# Minibinder variants against HypA

The starting design was a 69-residue minibinder that laid its first strand alongside a strand of its target, the hydrogenase maturation factor HypA from Desulfovibrionaceae.

Target sequence: MHEATIVLGALTIVEEEMKKLGLNTVSRITLCRGELACVEEQTLQGCFEIASQTGFAQGAELAIERIPISFKCTRCDTIETTKILPSSCRHCGSEHLNLATGRELYVKNFEAE

Starting design: RKKRIWLRVFFYLNGGNGELKPLAVAAAVVYDPEEDEELEKLSNEEFVEYMAKKNPEYKERFKEFKKAQ

This is the structural model for those sequences.
Amino acid sequence: MHEATIVLGALTIVEEEMKKLGLNTVSRITLCRGELACVEEQTLQGCFEIASQTGFAQGAELAIERIPISFKCTRCDTIETTKILPSSCRHCGSEHLNLATGRELYVKNFEAE
Amino acid sequence: RKKRIWLRVFFYLNGGNGELKPLAVAAAVVYDPEEDEELEKLSNEEFVEYMAKKNPEYKERFKEFKKAQ
């Protein structure tokens, strides 16, 4: 399951980085999720709750922030946020649109002590 | 005592054999509590550039991420 692998991968890297800094426990991890990322938020939360029952992340919170969908017009360079997939640029009418944001998935920060 | 650590751990799905696998690459790690608000505003590219001024090896980590796409 992709969500379980993502949660375990995030915890592994967070543990590695907190050890380099002399920290022992994490209390919060913030994940940024694009609205088009192929992962389910509720499943990420469930996997995290199970994986954080013991160890350095016991009782930690997973905070998930959403990244909106946006497109860049390659003709006029306008970037527009959208909830509906556009067929053309609202500024110049070009049909040459590239996805600028919406598929990201990354850990942004964690809180530890 | 509690510290906020800023980083970028990117995940993307690698479908080299038609099956999608998450791949994680750590790009940068920052601890600077007086700059939390400014760090919040940075794009991924801006964050990596900010960290590269402090430690040039972070540019190489981000290049590895772009290669893995």

Binder K3, I5, L7, V9 and F11 formed backbone hydrogen bonds with the target stretch from L105 to A112. Binder I5, V9 and F11, together with the second strand, also lay against the target helix running past I6, I13 and L21. On the first strand's opposite face, binder R4, W6, R8 and F10 met target Y106, K108, N109 and E111. All structures and binding effects here were computed and would need experimental confirmation.

Each variant was compared with the parent sequence, meaning the best design up to that point. Replacement positions always refer to the binder.

Variant 1. The replacements were R to Y at position 4, I to L at position 5 and L to P at position 20. R4 had formed a salt bridge with target E111, I5 had touched target L21, L23 and F110, and L20 had touched target H2. With these changes, the binder was predicted to grip far worse. No reliable placement emerged. The lost charge pair or a proline disrupting the second strand could have been responsible.

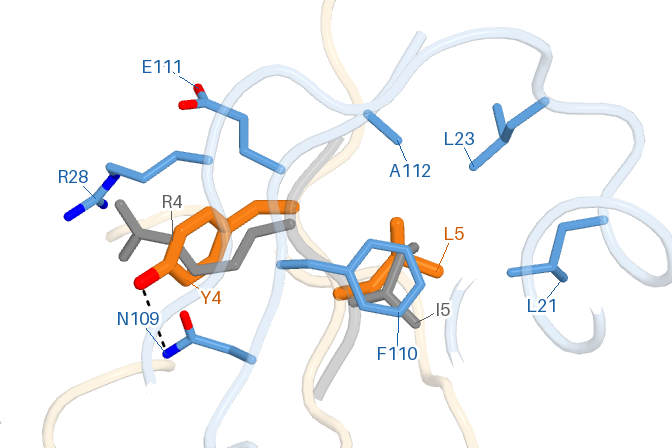
I to L at position 5 and R to Y at position 4 near target L21, F110 and E111, with old side chains gray, new ones orange and target residues blue. Only one of the repeated predictions is pictured each time, with dashes for its possible hydrogen bonds; only those that persist from model to model count as bonds in the text.

Variant 2. This changed L to I at position 7 and L to R at position 13. L7 had rested on target N109 and F110, while L13 had no lasting contact. Against the parent sequence, the pair was predicted to make a better binder, and both were carried forward. I7 touched target E17, V107 and F110, and R13 hydrogen-bonded to target H2, although the backbone bond from binder F11 to target L105 was lost. A strand-favoring branched side chain, the new polar contact, or both may have helped.

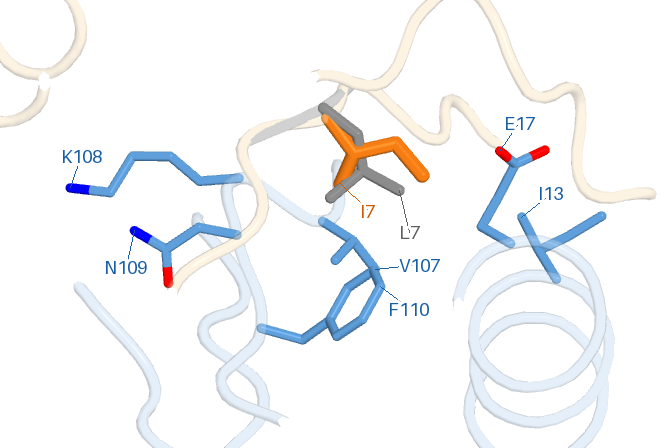
L to I at position 7, among target E17, V107, N109 and F110.

Variant 3. The replacements were R to Q at position 8, V to L at position 9 and P to N at position 22. R8 had touched target Y106 and bonded to the backbone of target K108, V9 had met target I13 and V107, and P22 had met target G9 and I13. The calculation gave a large loss in affinity. The complex could not be modelled with confidence, perhaps because both faces of the first strand were disturbed together.

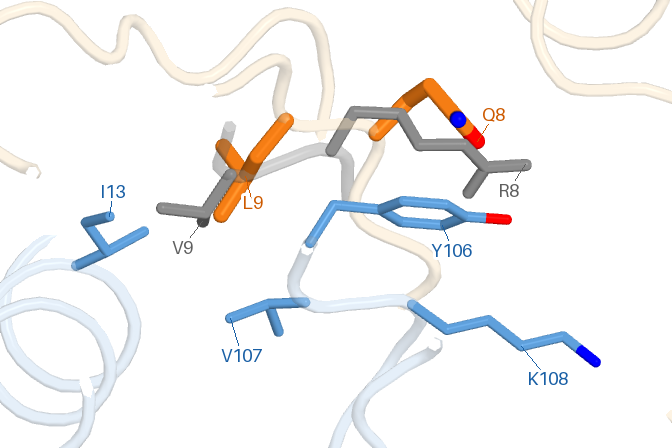
V to L at position 9 and R to Q at position 8, beside target I13, Y106, V107 and K108.

Variant 4. This changed V to A at position 9 and A to V at position 24. Both old residues had touched target I13, and V9 also target V107. In the presence of the pair, modelled binding appeared about the same, and the parent sequence stayed. A9 kept target V107 but no longer reached I13, which V24 still touched. The larger residue may have filled space vacated by the smaller one.

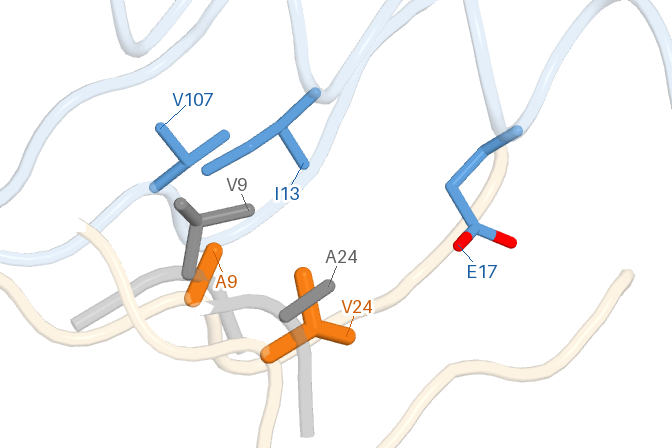
V to A at position 9 and A to V at position 24, near target I13, E17 and V107.

Variant 5. The replacements were R to L at position 8 and N to L at position 44. Both old residues had lain against target Y106, and R8 had bonded to the backbone of target K108. With two leucines there, the binder was expected to grip worse. Both still touched target Y106, but the hydrogen bond disappeared, as did the contact between binder P22 and target G9. The surroundings of this tyrosine may have suited polar groups better.

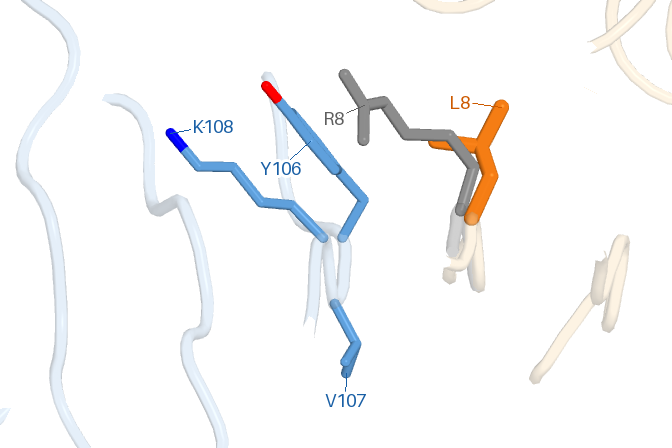
R to L at position 8, beside target Y106, V107 and K108.

Variant 6. This changed R to L at position 4, F to Y at position 11 and L to V at position 20. R4 had paired with target E111, F11 had nestled among target I6, A10 and L105 to V107, and L20 had touched target H2 and I6. The set was predicted to make a poorer binder than the parent sequence. L4 lost the salt bridge and V20 lost target I6. Y11 hydrogen-bonded to the backbone of target I6 and A10 but made fewer nonpolar contacts. The new bonds apparently did not repay these losses.

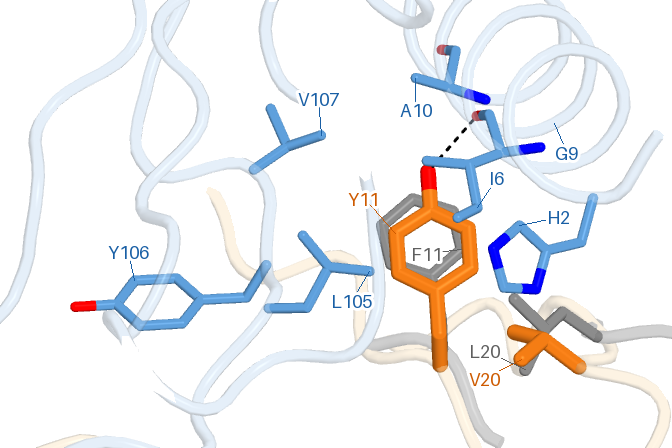
F to Y at position 11 and L to V at position 20, near target H2, I6, A10 and L105.

Variant 7. The only replacement was A to G at position 26, a second-strand residue with no persistent target contact. The calculation gave a gain in affinity, and G26 was carried forward. Glycine made no contact either, and binder R8 lost its bond to the backbone of target K108. The contacts did not explain the gain.

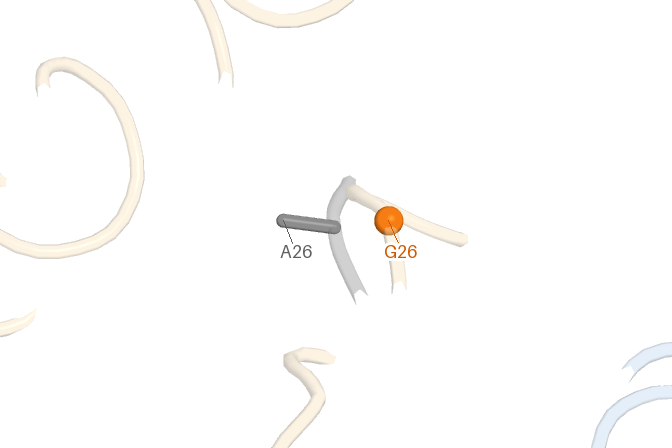
A to G at position 26, with no target residue close enough to draw.

Variant 8. This changed V to A at position 9 alone. V9 had sat between target I13 and V107. With alanine present, predicted binding appeared diminished. A9 kept its backbone bond and contact with target V107 but lost I13, and binder I7 lost target F110. Valine's extra bulk probably helped fill the space between the target's helix and strand, consistent with V24 having compensated in variant 4.

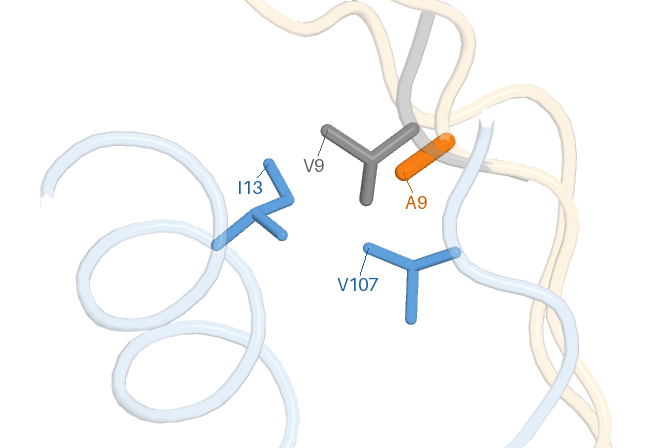
V to A at position 9, beside target I13 and V107.

Variant 9. The replacements were V to I at position 29 and E to N at position 40. V29 had touched target L21, and E40 had formed a salt bridge with target K108. With both, the binder was predicted to grip about the same, so neither was kept. I29 still met target L21, and N40 hydrogen-bonded to target K108. A negative charge at position 40 seemed dispensable.

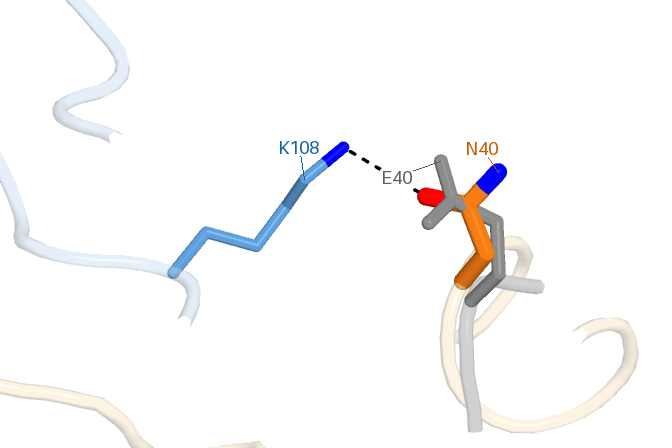
E to N at position 40, beside target K108.

Variant 10. This changed F to L at position 10, R to L at position 13 and E to Q at position 40. The old residues had respectively touched target Y106, bonded to target H2 and paired with target K108. Against the parent sequence, the result was a poorer predicted binder. L10 stayed on target Y106, while L13 and Q40 only grazed their partners. Giving up an aromatic pairing and two polar contacts together probably accounted for the decline.

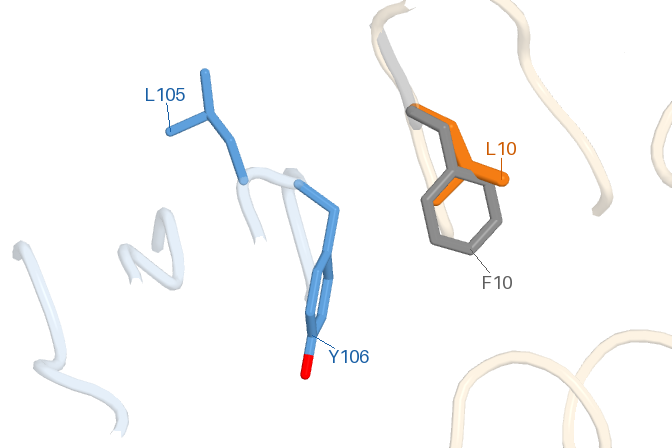
F to L at position 10, near target L105 and Y106.

Variant 11. The only replacement was I to M at position 7, where I7 had touched target V107 and F110. The calculation gave essentially no change in affinity, and I7 stayed. M7 retained both contacts and the backbone bond to target K108, and reached target E17. The site seemed to accept either a branched or a flexible hydrophobic side chain.

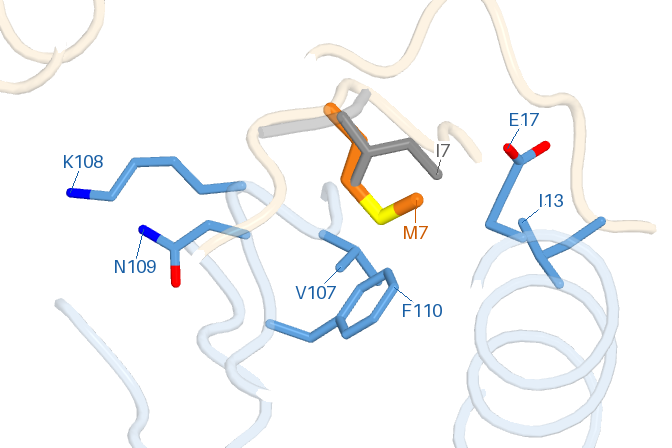
I to M at position 7, among target E17, V107, K108 and F110.

Variant 12. The replacements were W to Y at position 6, L to I at position 20 and E to A at position 40. W6 had lain across target K108 and N109, L20 had touched target I6, and E40 had paired with target K108. In their presence, modelled binding appeared enhanced, and all three were carried forward. Y6 kept the same partners, I20 only brushed target T5 and I6, and the backbone of A40 hydrogen-bonded to target K108. Smaller side chains around that lysine may have fitted better, but no replacement could be credited individually.

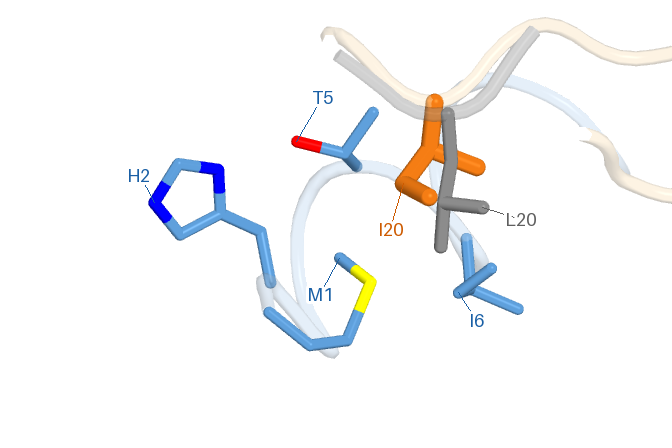
L to I at position 20, near target H2, T5 and I6.

Variant 13. This changed K to P at position 3, Y to E at position 6 and V to I at position 9. K3 had met target L23 and A112, Y6 target K108 and N109, and V9 target I13 and V107. With these, the binder was expected to grip far worse. P3 and I9 kept their partners, while E6 hydrogen-bonded to target N109 but left K108. Losing the ring, straining the strand with proline or crowding position 9 might each have contributed.

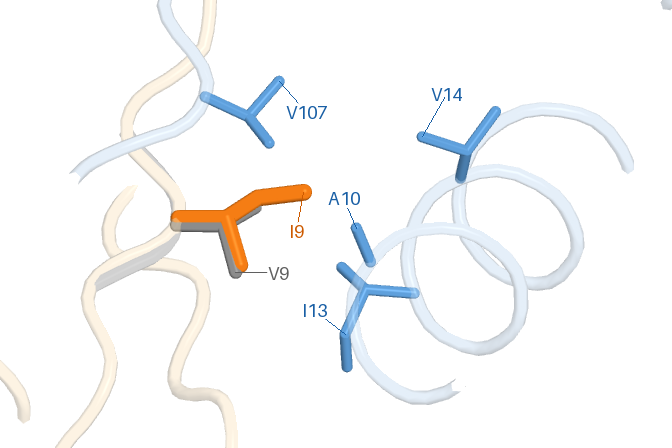
V to I at position 9, among target A10, I13, V14 and V107.

Variant 14. The replacements were Y to D at position 6, F to E at position 10 and F to S at position 11. Y6 had covered target K108 and N109, F10 target Y106, and F11 target I6, A10 and L105. They were predicted to make a much poorer binder than the parent sequence. No dependable binding position was found. Exchanging three rings for small or charged groups probably removed too much nonpolar surface.

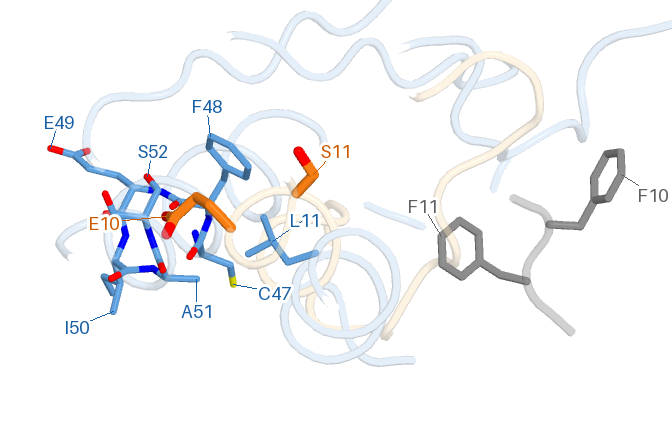
F to S at position 11 and F to E at position 10, with the variant overlaid on the earlier design's pose and target L11 and C47 to S52 drawn.

Variant 15. This changed R to H at position 1, I to E at position 20 and A to V at position 40. R1 had grazed target A112 and E113, I20 had grazed target T5 and I6, and the A40 backbone had bonded to target K108. The calculation gave a large loss in affinity. H1 remained peripheral, E20 and V40 had no stable contacts, and binder Y6 lost target K108. Valine may have unsettled that lysine's surroundings, and glutamate may have been ill-suited near target I6.

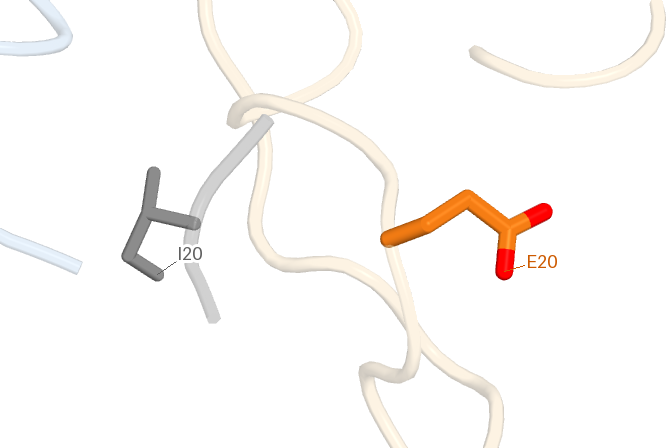
I to E at position 20, with the old binder overlaid on the new pose and no target residue close enough to draw.

Variant 16. The replacements were I to V at position 5 and N to M at position 44. I5 had touched target L21 and F110, and N44 target Y106. In their presence, predicted binding appeared greatly diminished. Both kept those partners and M44 added target E104, while binder A24 lost target I13. Valine may have filled its site less well, but the contacts hardly explained so large a drop.

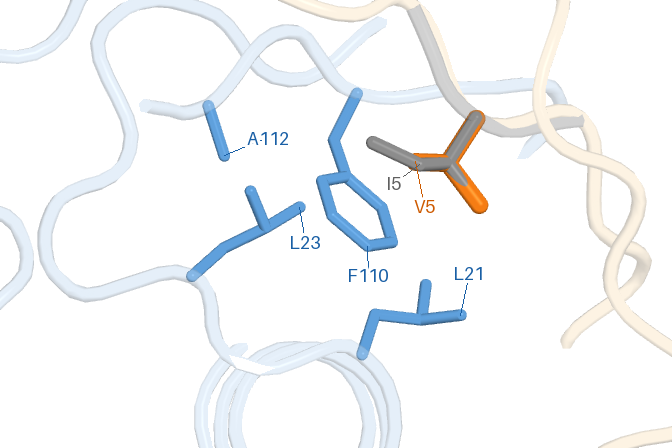
I to V at position 5, among target L21, L23, F110 and A112.

Variant 17. This changed F to R at position 11 and I to M at position 20. F11 had sat among target I6, A10 and L105, and I20 had skimmed target T5 and I6. With the pair, the binder was predicted to grip far worse. Its placement was uncertain. Putting a charge into the nonpolar site at position 11 was the likelier cause, though it was not tested alone.

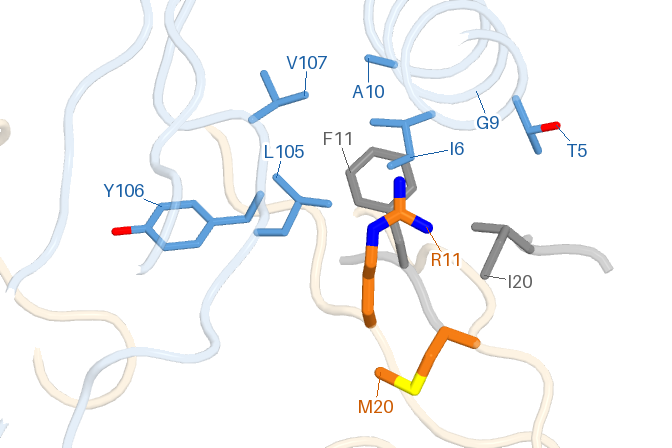
F to R at position 11 and I to M at position 20, near target T5, I6, A10 and L105.

Variant 18. The replacements were K to E at position 3, F to W at position 10 and A to S at position 40. K3 had met target L23 and A112, F10 target Y106, and the A40 backbone target K108. Against the parent sequence, this was a much poorer predicted binder. E3 and W10 kept their partners, but S40 scarcely reached target K108. The lost hydrogen bond, a bulkier ring or a new negative charge near the target's acidic end could have mattered.

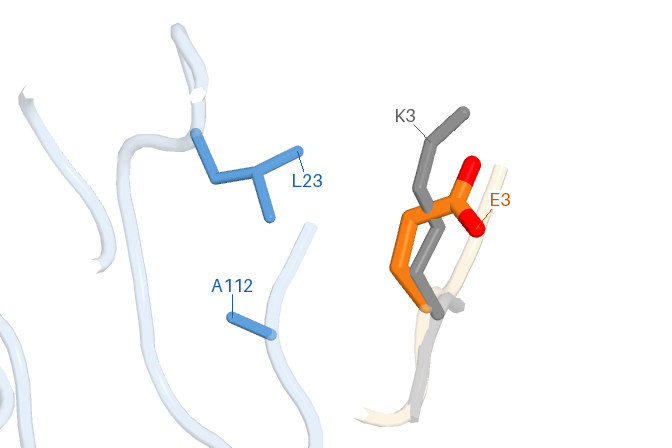
K to E at position 3, beside target L23 and A112.

Variant 19. This changed R to H at position 4, I to V at position 5 and R to N at position 8. R4 had paired with target E111, I5 had touched target L21 and F110, and R8 had rested on target Y106. The calculation gave a large loss in affinity. No trustworthy complex resulted, plausibly because three side chains on the pairing strand were shortened and the salt bridge partner was removed.

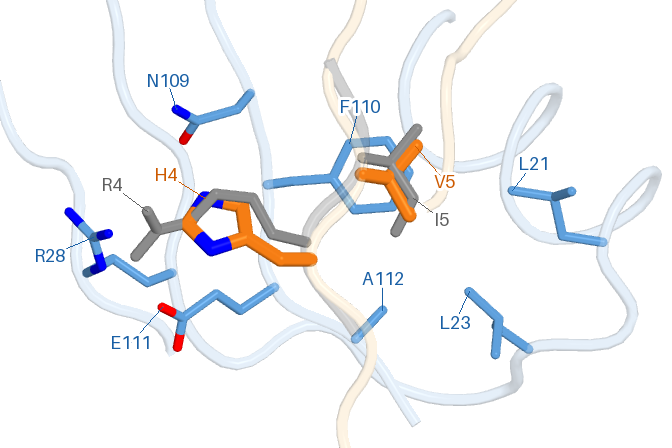
I to V at position 5 and R to H at position 4, near target L21, N109, F110 and E111.

The best design overall was variant 12, which carried Y6, I7, R13, I20, G26 and A40. It was predicted to bind far better than the starting design, with a confidently modelled interface.

Final design: RKKRIYIRVFFYRNGGNGEIKPLAVGAAVVYDPEEDEELAKLSNEEFVEYMAKKNPEYKERFKEFKKAQ

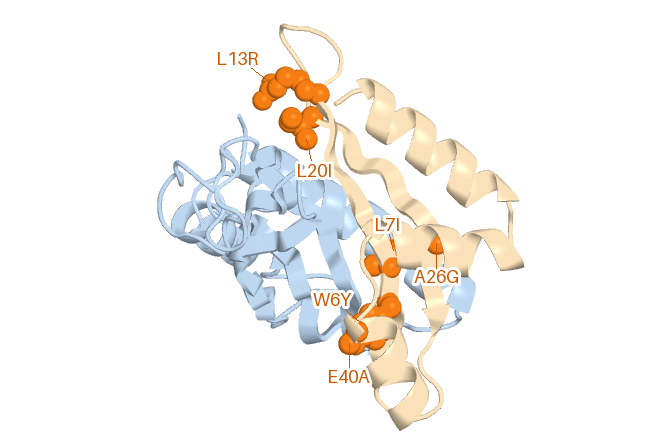
The final complex, with the target pale blue, the binder pale orange and side chains differing from the start shown as orange spheres.

The predictions favored a binder strand paired with the target's edge strand through backbone bonds at positions 3, 5, 7 and 9, with hydrophobic side chains facing the target helix. These were isoleucine at 5 against target L21 and F110, isoleucine or methionine at 7, valine at 9 against target I13 and V107, and phenylalanine at 11 among target I6, A10 and L105. On the opposite face they favored arginine at 4 for target E111, tyrosine at 6 over target K108 and N109, and R8, F10 and N44 around target Y106. Alanine sufficed at binder position 40, and glycine was preferred at 26.

The predictions disfavored shrinking position 9 without adding bulk nearby, polar or charged residues at 11, new prolines in the strands, and acidic residues at 3, 6, 10 or 20. Apart from the effects at positions 7, 9 and 26, these preferences were inferred from replacements made in groups.